# Design review: a nanobody against a bacterial polymerase nucleotidyl transferase domain-containing protein

Target sequence: MNKFVDYEQAIAGVCREVGVVRLDLFGSITKSGFGPESDVDVLARFDRRPGRMFGRYFELKERLEEIFGRPVDVVIEDAVHNPYFREALQRTRVRVYEA

Starting nanobody: QVQLVESGGGLVQAGGSLRLSCVVSGSILDYIGVGWYRQAPGKQRELVAAIMFDGNPEYVDSVKGRFTISKDNAKKTVYLQMNSLKPEDTADYFCNLVLQGGRRHFVWGQGTQVTVSS

Folding the sequences together gives this model.
């Protein structure tokens, strides 16, 4: 069973409202061992609208935490500069929203 | 391994100006923004201004048109230019880094006091 199907519509709604053009899950949530106590890691790309990035970032984080019922770590794809971290993201990322 | 050191606070009369500085040293952290917060006695710490990875400054409404956040990447310094100061601006001012990829959202400095006399 797709354990994310119940979240997909809610996630898409938040992404449209906040201006996220791409959202992936990564890390433990994309592995078979993800359980109810696991943290949720997301990789986000925002649209190019200027301004309000502080508010949009924390709104995304808080809204996703409401959806998943647990802490959500939001990573901005365009702001990842560590090449080892970038490579690790590619191994586990699963797309859940694309505008 | 990152340190933030604020300076530039002090006592100033209403209508005056101050420029706060925040020097960032030792940073290899993957951060996505910088900001200034303030905390008056008995109140919660509140956002004053921020610059996120997109480079656009953002301000709380109460300081718009009076305060300007900027940064100098060569000096690794974040500034807060405060003009037209009011007694309500009296607070400890803290700079921070906005982190990504973890539960820790901020790294904080120790603060610098601004007192605005009427």
């Amino acid at each position: 069973m797709n354990k994310f199907v119940d979240y997909e519509q809610a996630i898409a709604g938040v992404c449209r409202e906040v201006g996220v053009v791409r959202l992936d899950l990564f890390g433990s949530i994309t592995k078979s061992g993800f359980g109810p106590e696991s943290d949720v890691d997301v990789l986000a790309r925002f649209d190019r609208r200027p301004g309000r990035m502080f508010g949009r970032y924390f709104e995304l984080k808080e809204r996703l935490e409401e959806i998943f019922g647990r802490p959500v770590d939001v990573v901005i794809e365009d702001a990842v500069h560590n090449p080892y971290f970038r490579e690790a993201l590619q191994r586990t990322r699963v797309r859940v929203y694309e505008a | 391994q990152v340190q933030l050191v604020e300076s530039g606070g002090g006592l100033v009369q209403a209508g005056g100006s101050l420029r706060l500085s925040c020097v960032v040293s030792g940073s290899i952290l993957d951060y996505i923004g910088v900001g200034w917060y303030r905390q008056a006695p008995g109140k919660q710490r509140e956002l004053v201004a921020a610059i996120m990875f997109d480079g656009n400054p953002e301000y709380v409404d109460s300081v718009k048109g009076r305060f300007t956040i900027s940064k100098d990447n060569a000096k690794k310094t974040v500034y807060l230019q405060m003009n037209s100061l009011k007694p309500e601006d009296t607070a400890d001012y803290f700079c921070n880094l906005v982190l990504q990829g973890g539960r820790r959202h901020f790294v904080w400095g120790q603060g610098t006091q601004v007192t605005v006399s009427s």

The site on this nucleotidyl transferase domain-containing protein had two main parts. A target helix presented the largely hydrophobic Met53, Phe54, Tyr57 and Phe58, with Gly51 and Arg52 in the preceding loop and Lys61 farther along. Nearby, a strand from Val72 to Ile76 led toward Asp78 and Ala79. Target Asp39 and Asp73 added negative charge.

The starting nanobody met the helix mainly through CDR2, helped by framework Leu47. Its CDR1 residue Ile32 bridged helix and strand, while CDR3 reached target Phe58, the strand and Asp39. Residues are numbered sequentially along each chain, not by an antibody convention.

Every effect on binding described here came from a computational assessment of a modelled structure, and nothing was measured in the laboratory. Each candidate added one mutation to the working design, the best sequence up to that point, and was compared with it.

## 1. F106E

F106E, in CDR3, was predicted to improve binding. The nanobody's Phe106 had rested against target Phe58, whereas the glutamate kept no consistent contact with the target. Giving up an aromatic pairing would ordinarily be a cost, so the contacts did not explain the gain. An indirect effect on how CDR3 sat was one possibility. This candidate became the working design.

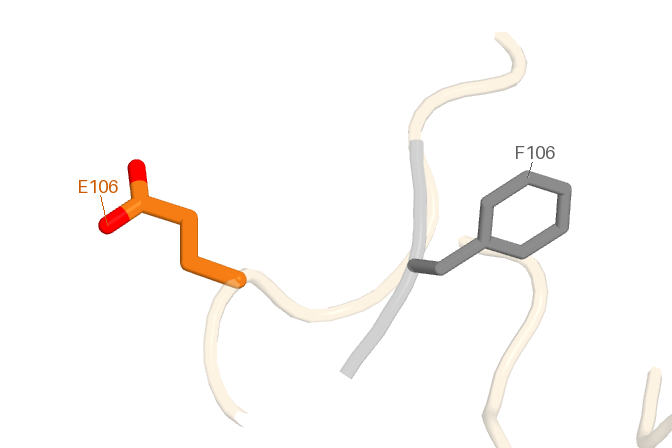
F106E is shown with the old binder laid onto the new pose, the old side chain gray and the new one orange; target residues, blue in close-ups, are too distant to be drawn here. Dashes in these pictures mark polar contacts in a single prediction; a bond that most other predictions lack is treated as absent in the text.

## 2. F53A

With F53A in CDR2, predicted affinity fell sharply. The nanobody's Phe53 had lain against target Met53 and Ile76, spanning the helix and the strand. With alanine there, the complex could not be modelled reliably. A lone methyl group was probably too small to cover that hydrophobic surface, and Phe53 was retained.

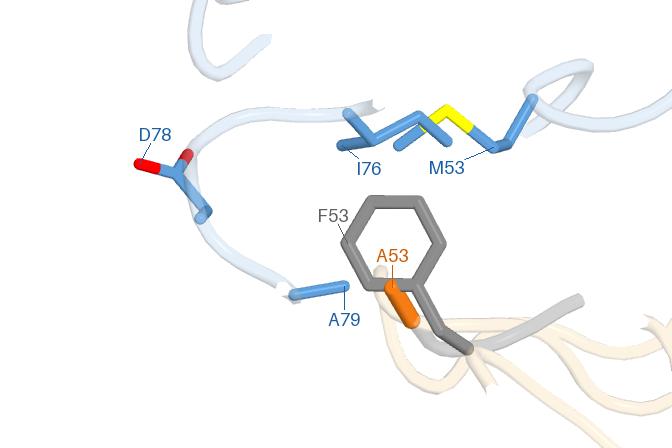
F53A is shown with target Met53, Ile76, Asp78 and Ala79.

## 3. D30Y

The CDR1 mutation D30Y left predicted affinity essentially unchanged. The nanobody's Asp30 had only grazed target Ala79, and the tyrosine formed a hydrogen bond to target Asn82. At the rim of an interface, such a bond may do little more than replace one to water. The mutation was not carried forward.

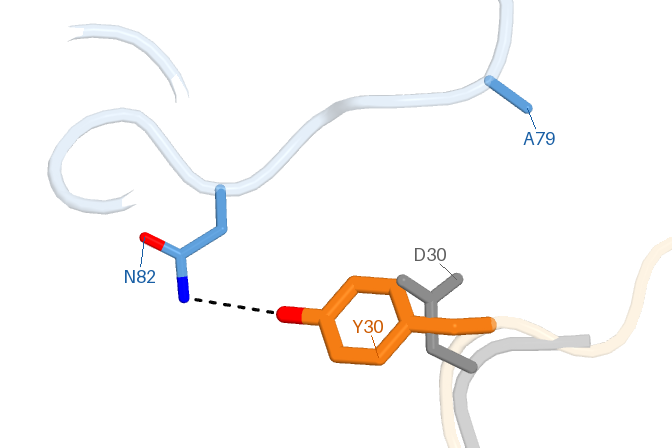
D30Y appears beside target Ala79 and Asn82.

## 4. G101E

The calculation disfavored G101E, in CDR3. In the working design, the backbone of Gly101 hydrogen-bonded to target Tyr57 and Lys61 and to the backbone of target Val74. Glutamate lost these bonds and lay against target Phe85 instead. Glycine's lack of a side chain probably let the loop approach closely enough to bond through its main chain, and it stayed.

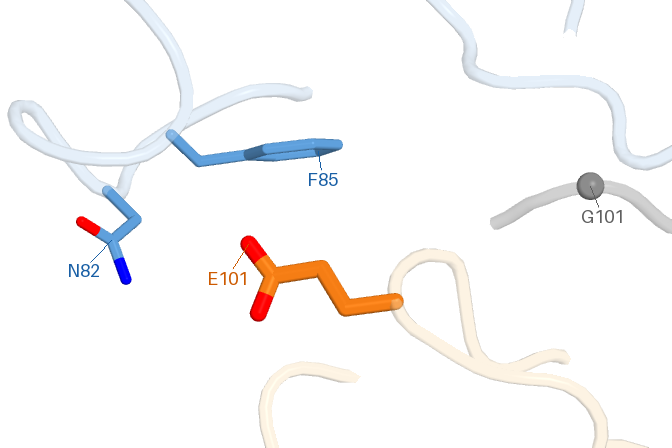
G101E is shown near target Asn82 and Phe85, with the old binder laid onto the new pose.

## 5. M52V

M52V, in CDR2, was predicted to impair binding severely. The nanobody's Met52 had nestled among target Met53, Phe54 and Tyr57, while the valine candidate gave no trustworthy binding arrangement. Valine is also hydrophobic, but it is shorter and branches next to the backbone, so it may have been unable to follow the helix surface as flexible methionine did. The working design kept Met52.

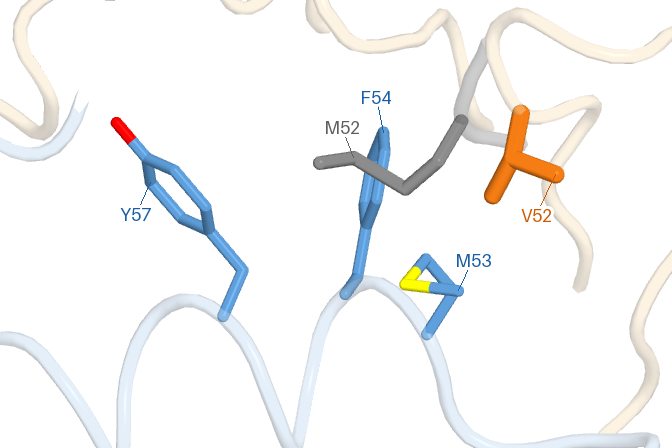
M52V is drawn with target Met53, Phe54 and Tyr57.

## 6. M52I

Predicted affinity decreased steeply with M52I, at the same CDR2 position. Isoleucine still touched target Met53, Phe54 and Tyr57, but contacts around it changed. Nanobody Phe53 and Asp54 both left target Met53, with Phe53 picking up target Asp78, and nanobody Val98 lost target Phe54.

Together with the valine result, this suggested that branching near the backbone fitted poorly here and could unsettle the neighbors even when the residue kept its own partners. Methionine remained.

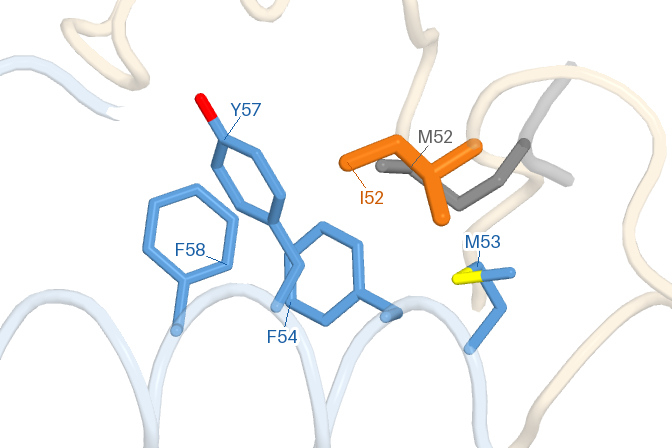
M52I is shown among target Met53, Phe54, Tyr57 and Phe58.

## 7. N56Q

N56Q, in CDR2, made no appreciable difference to predicted affinity. Asparagine and glutamine both sat against target Gly51, in the loop before the helix. Lengthening the amide side chain by one carbon brought no new interaction, which was consistent with the neutral result. The working design was unchanged.

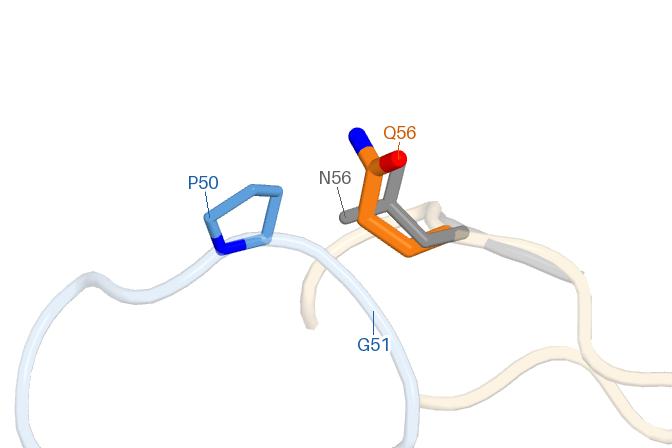
N56Q appears next to target Pro50 and Gly51.

## 8. I32E

The CDR1 mutation I32E was predicted to diminish binding. Like isoleucine, glutamate contacted target Tyr57 and Ile76, and it added a hydrogen bond to the Ile76 backbone. However, nanobody Gln100 lost its own bond to that backbone, nanobody Glu58 lost its bond to target Gly55, and nanobody Asn56 left target Gly51.

New contacts from nanobody Phe53 to target Asp78 and from Gln100 to target Phe85 evidently did not compensate. Placing a charge between largely hydrophobic side chains probably also carried a cost in lost hydration. Ile32 was kept.

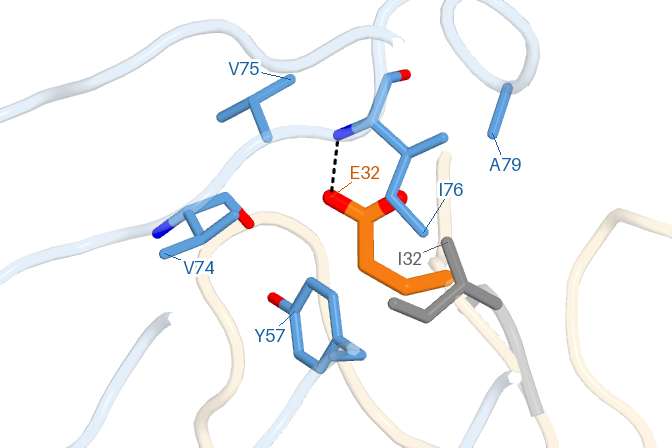
I32E is shown with target Tyr57, Val74, Val75, Ile76 and Ala79.

## 9. F53L

Predicted affinity fell with F53L, in CDR2. Leucine held on to target Ile76 and touched target Ala79, but no longer reached target Met53 as phenylalanine had. A medium-sized hydrophobic side chain apparently served the strand side of the patch without spanning across to the helix. The candidate was set aside.

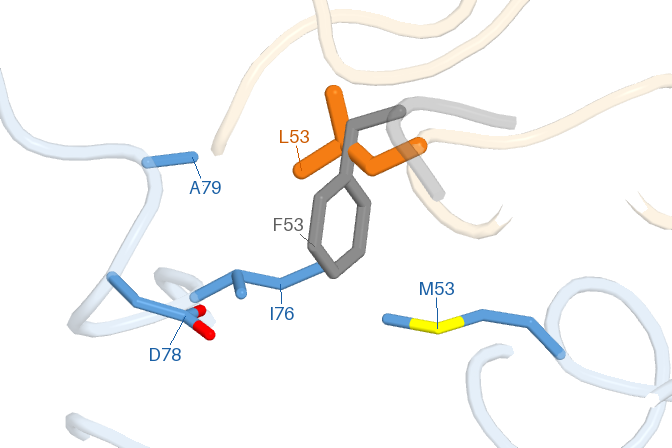
F53L is drawn alongside target Met53, Ile76, Asp78 and Ala79.

## 10. G101T

G101T, in CDR3, was disfavored by the calculation. The glycine's backbone bonds to target Tyr57, Lys61 and Val74 gave way to glancing contacts with target Asp73, Val74, Val75 and Phe85. Nanobody Ile32 and Met52 lost target Tyr57, and Gln100 lost target Val75, although nanobody Ile32, Phe53 and Val98 gained target Ala79, Asp78 and Tyr57, respectively.

Since a small neutral residue and a longer charged one both removed the backbone bonds, the likely problem was having a side chain here at all. Gly101 stayed.

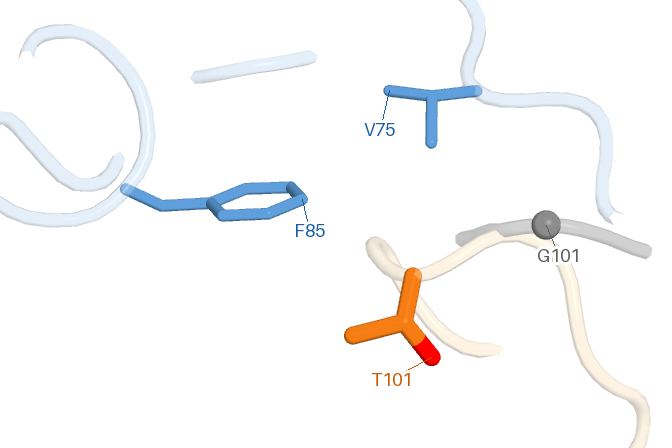
G101T is shown near target Val75 and Phe85, with the old binder laid onto the new pose.

## 11. E58I

With E58I in CDR2, predicted affinity decreased greatly. The nanobody's Glu58 had leaned on target Arg52 and Phe54 and hydrogen-bonded to the backbone of target Met53, Phe54 and Gly55. The isoleucine candidate could not be placed on the target with confidence.

The first turn of a helix exposes backbone NH groups that suit a carboxylate. Isoleucine cannot accept hydrogen bonds from them, which plausibly contributed to the loss. The mutation was dropped.

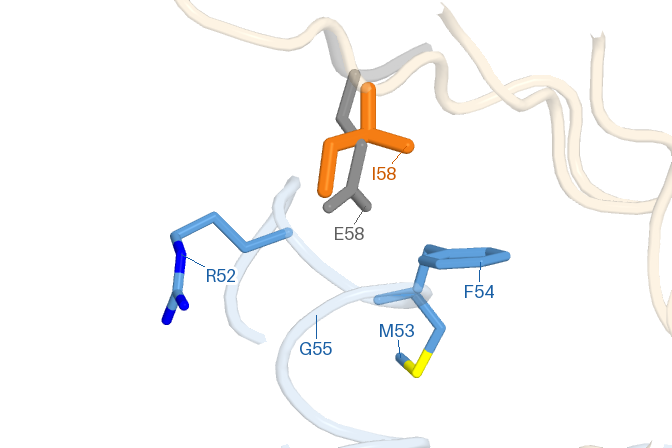
E58I is shown with target Arg52, Met53, Phe54 and Gly55, the variant laid onto the earlier design's pose.

## 12. D54I

The calculation strongly disfavored D54I, in CDR2. The nanobody's Asp54 had contacted target Met53, whereas isoleucine lay against target Ile76 and Asp78. Nanobody Phe53 lost both target Met53 and Ile76, and nanobody Asn56 lost target Gly51. The added hydrophobic residue seemed to compete with the neighboring phenylalanine for the same surface, displacing a more useful contact. Asp54 was retained.

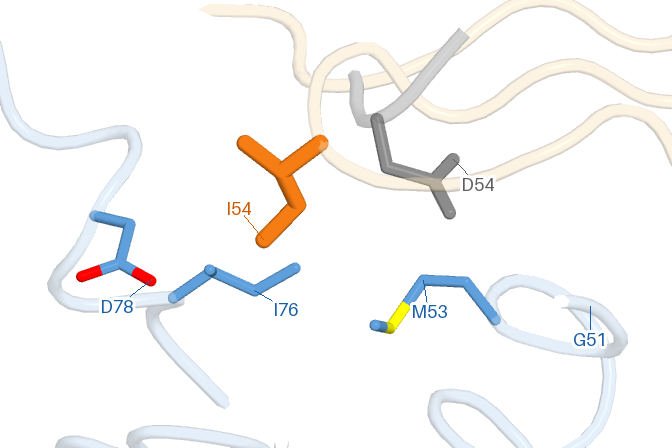
D54I appears with target Gly51, Met53, Ile76 and Asp78.

## 13. Q100D

Q100D, in CDR3, was predicted to impair binding. The nanobody's Gln100 had rested on target Val75 and hydrogen-bonded to the backbone of target Ile76 and Ala79. Aspartate preserved the Val75 and Ile76 interactions but lost the Ala79 bond, and neighboring Gly101 lost its bond to target Lys61.

Glutamine reaches farther and can both donate and accept hydrogen bonds, while an aspartate side chain normally only accepts them. Either difference could have mattered, and Gln100 remained.

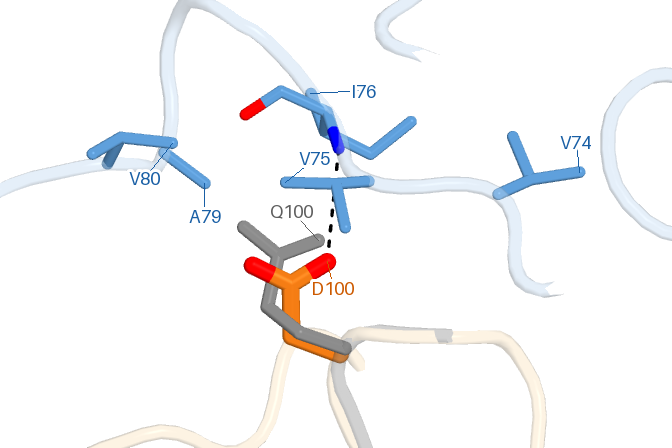
Q100D is drawn with target Val74, Val75, Ile76, Ala79 and Val80.

## 14. N56S

Predicted affinity rose with N56S, in CDR2. Serine kept the asparagine's contact with target Gly51 and added a hydrogen bond to the backbone of target Met53. Farther away, nanobody Arg103 gained a salt bridge to target Asp39. In exchange, nanobody Met52 lost target Tyr57, and nanobody Glu58 lost its contact with target Arg52 and its bond to the Met53 backbone.

The short hydroxyl side chain may have fitted the start of the helix better than either amide, taking over a bond from Glu58. N56S joined F106E in the working design.

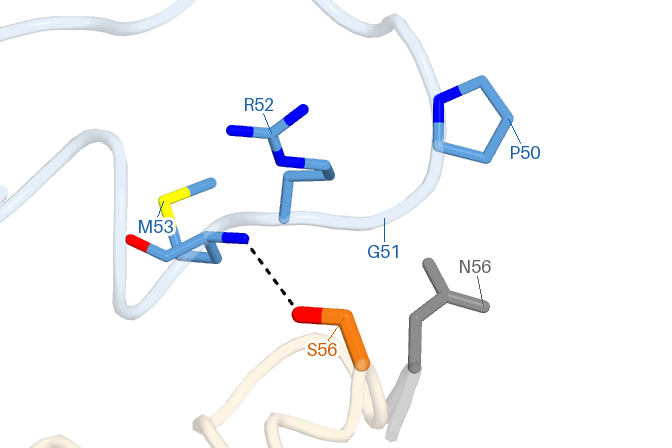
N56S is shown beside target Pro50, Gly51, Arg52 and Met53.

## 15. F53M

F53M, in CDR2, was predicted to diminish binding greatly. The nanobody's Phe53 by now contacted target Met53, Ile76 and Ala79, and methionine kept only Ala79. Nanobody Asp54 also left target Met53, and Ser56 lost its Gly51 contact and its backbone bond. Nanobody Glu58 regained contact with target Arg52 and bonded to the Arg52 and Met53 backbone, without rescuing the candidate.

Alongside alanine and leucine, this result suggested that the position needed the breadth and rigidity of a ring as well as hydrophobicity. Phe53 stayed.

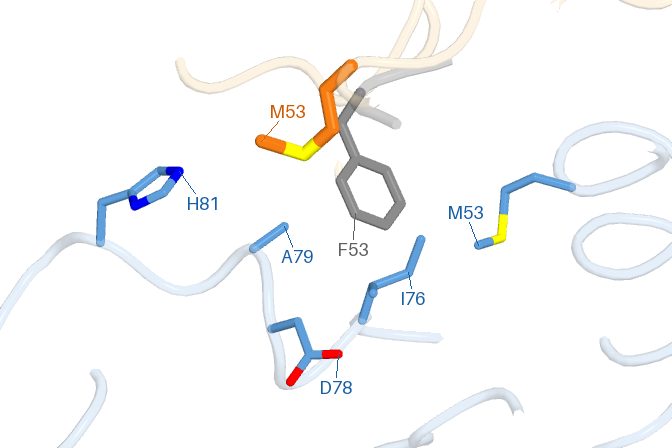
F53M appears with target Met53, Ile76, Asp78, Ala79 and His81.

## 16. E58Y

Predicted affinity decreased with the CDR2 mutation E58Y. In the working design, Glu58 simply lay against target Phe54. Tyrosine did the same, but nanobody Val98 lost its contact with target Phe58, so the bulkier ring may have shifted how the helix was seated.

The penalty was smaller than for isoleucine, though the comparison was imperfect because that candidate lacked Ser56. Glutamate was kept.

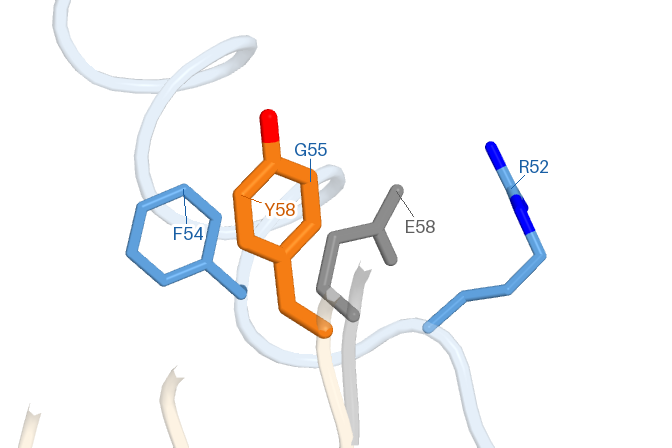
E58Y is drawn with target Arg52, Phe54 and Gly55.

## 17. I32F

I32F, in CDR1, was heavily disfavored by the calculation. The nanobody's Ile32 had fitted against target Tyr57 and Ile76, and no dependable model of the complex emerged with phenylalanine. The ring may have been too large for the space between helix and strand, although there were no reliable contacts to confirm this. The mutation was not adopted.

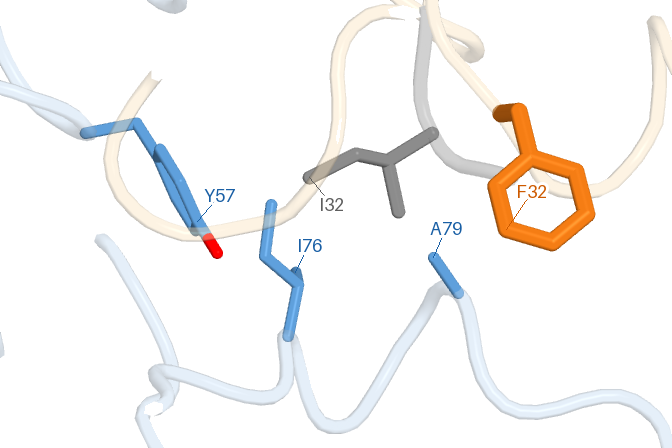
I32F is shown with target Tyr57, Ile76 and Ala79, the variant laid onto the earlier design's pose.

## The final design

The best design overall was F106E/N56S, from candidate 14: QVQLVESGGGLVQAGGSLRLSCVVSGSILDYIGVGWYRQAPGKQRELVAAIMFDGSPEYVDSVKGRFTISKDNAKKTVYLQMNSLKPEDTADYFCNLVLQGGRRHEVWGQGTQVTVSS

Its predicted affinity was far higher than that of the starting nanobody, although the interface was modelled with only moderate confidence.

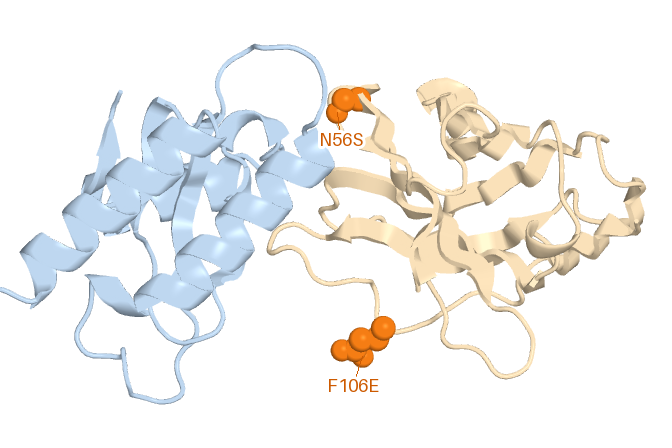
The whole final complex is shown with the target pale blue, the nanobody pale orange and the side chains changed by F106E/N56S as orange spheres.

## What this target wants from a binder

The predictions favored closely fitted hydrophobic side chains at the center of the interface. These were an unbranched methionine at nanobody position 52 against target Met53 and Phe54, a phenylalanine at 53 spanning target Met53 and Ile76, and an isoleucine at 32 between target Tyr57 and Ile76. Nanobody Leu47, Ala50 and Val98 also covered the helix's phenylalanines, but were never varied.

Around that center, the calculation preferred residues able to bond to the target's backbone: a small serine at 56, a glutamine at 100, and a glycine at 101 to bring the CDR3 main chain close. It favored keeping Asp54 and Glu58 in CDR2, and preferred glutamate to phenylalanine at 106 for reasons the contacts left open. In the final model, nanobody Arg103 paired with target Asp39 and Asp73, and the Gly102 backbone bonded to target Tyr57, though neither position was tested.

The predictions argued against branching near the backbone at nanobody position 52, smaller or more flexible residues at 53, and a negative charge or large ring at 32. They also disfavored isoleucine at 54, isoleucine or tyrosine at 58, aspartate at 100, and both side chains tried at 101. Extra hydrophobic bulk was no dependable route to higher predicted affinity, and a new contact was best judged by what its neighbors lost.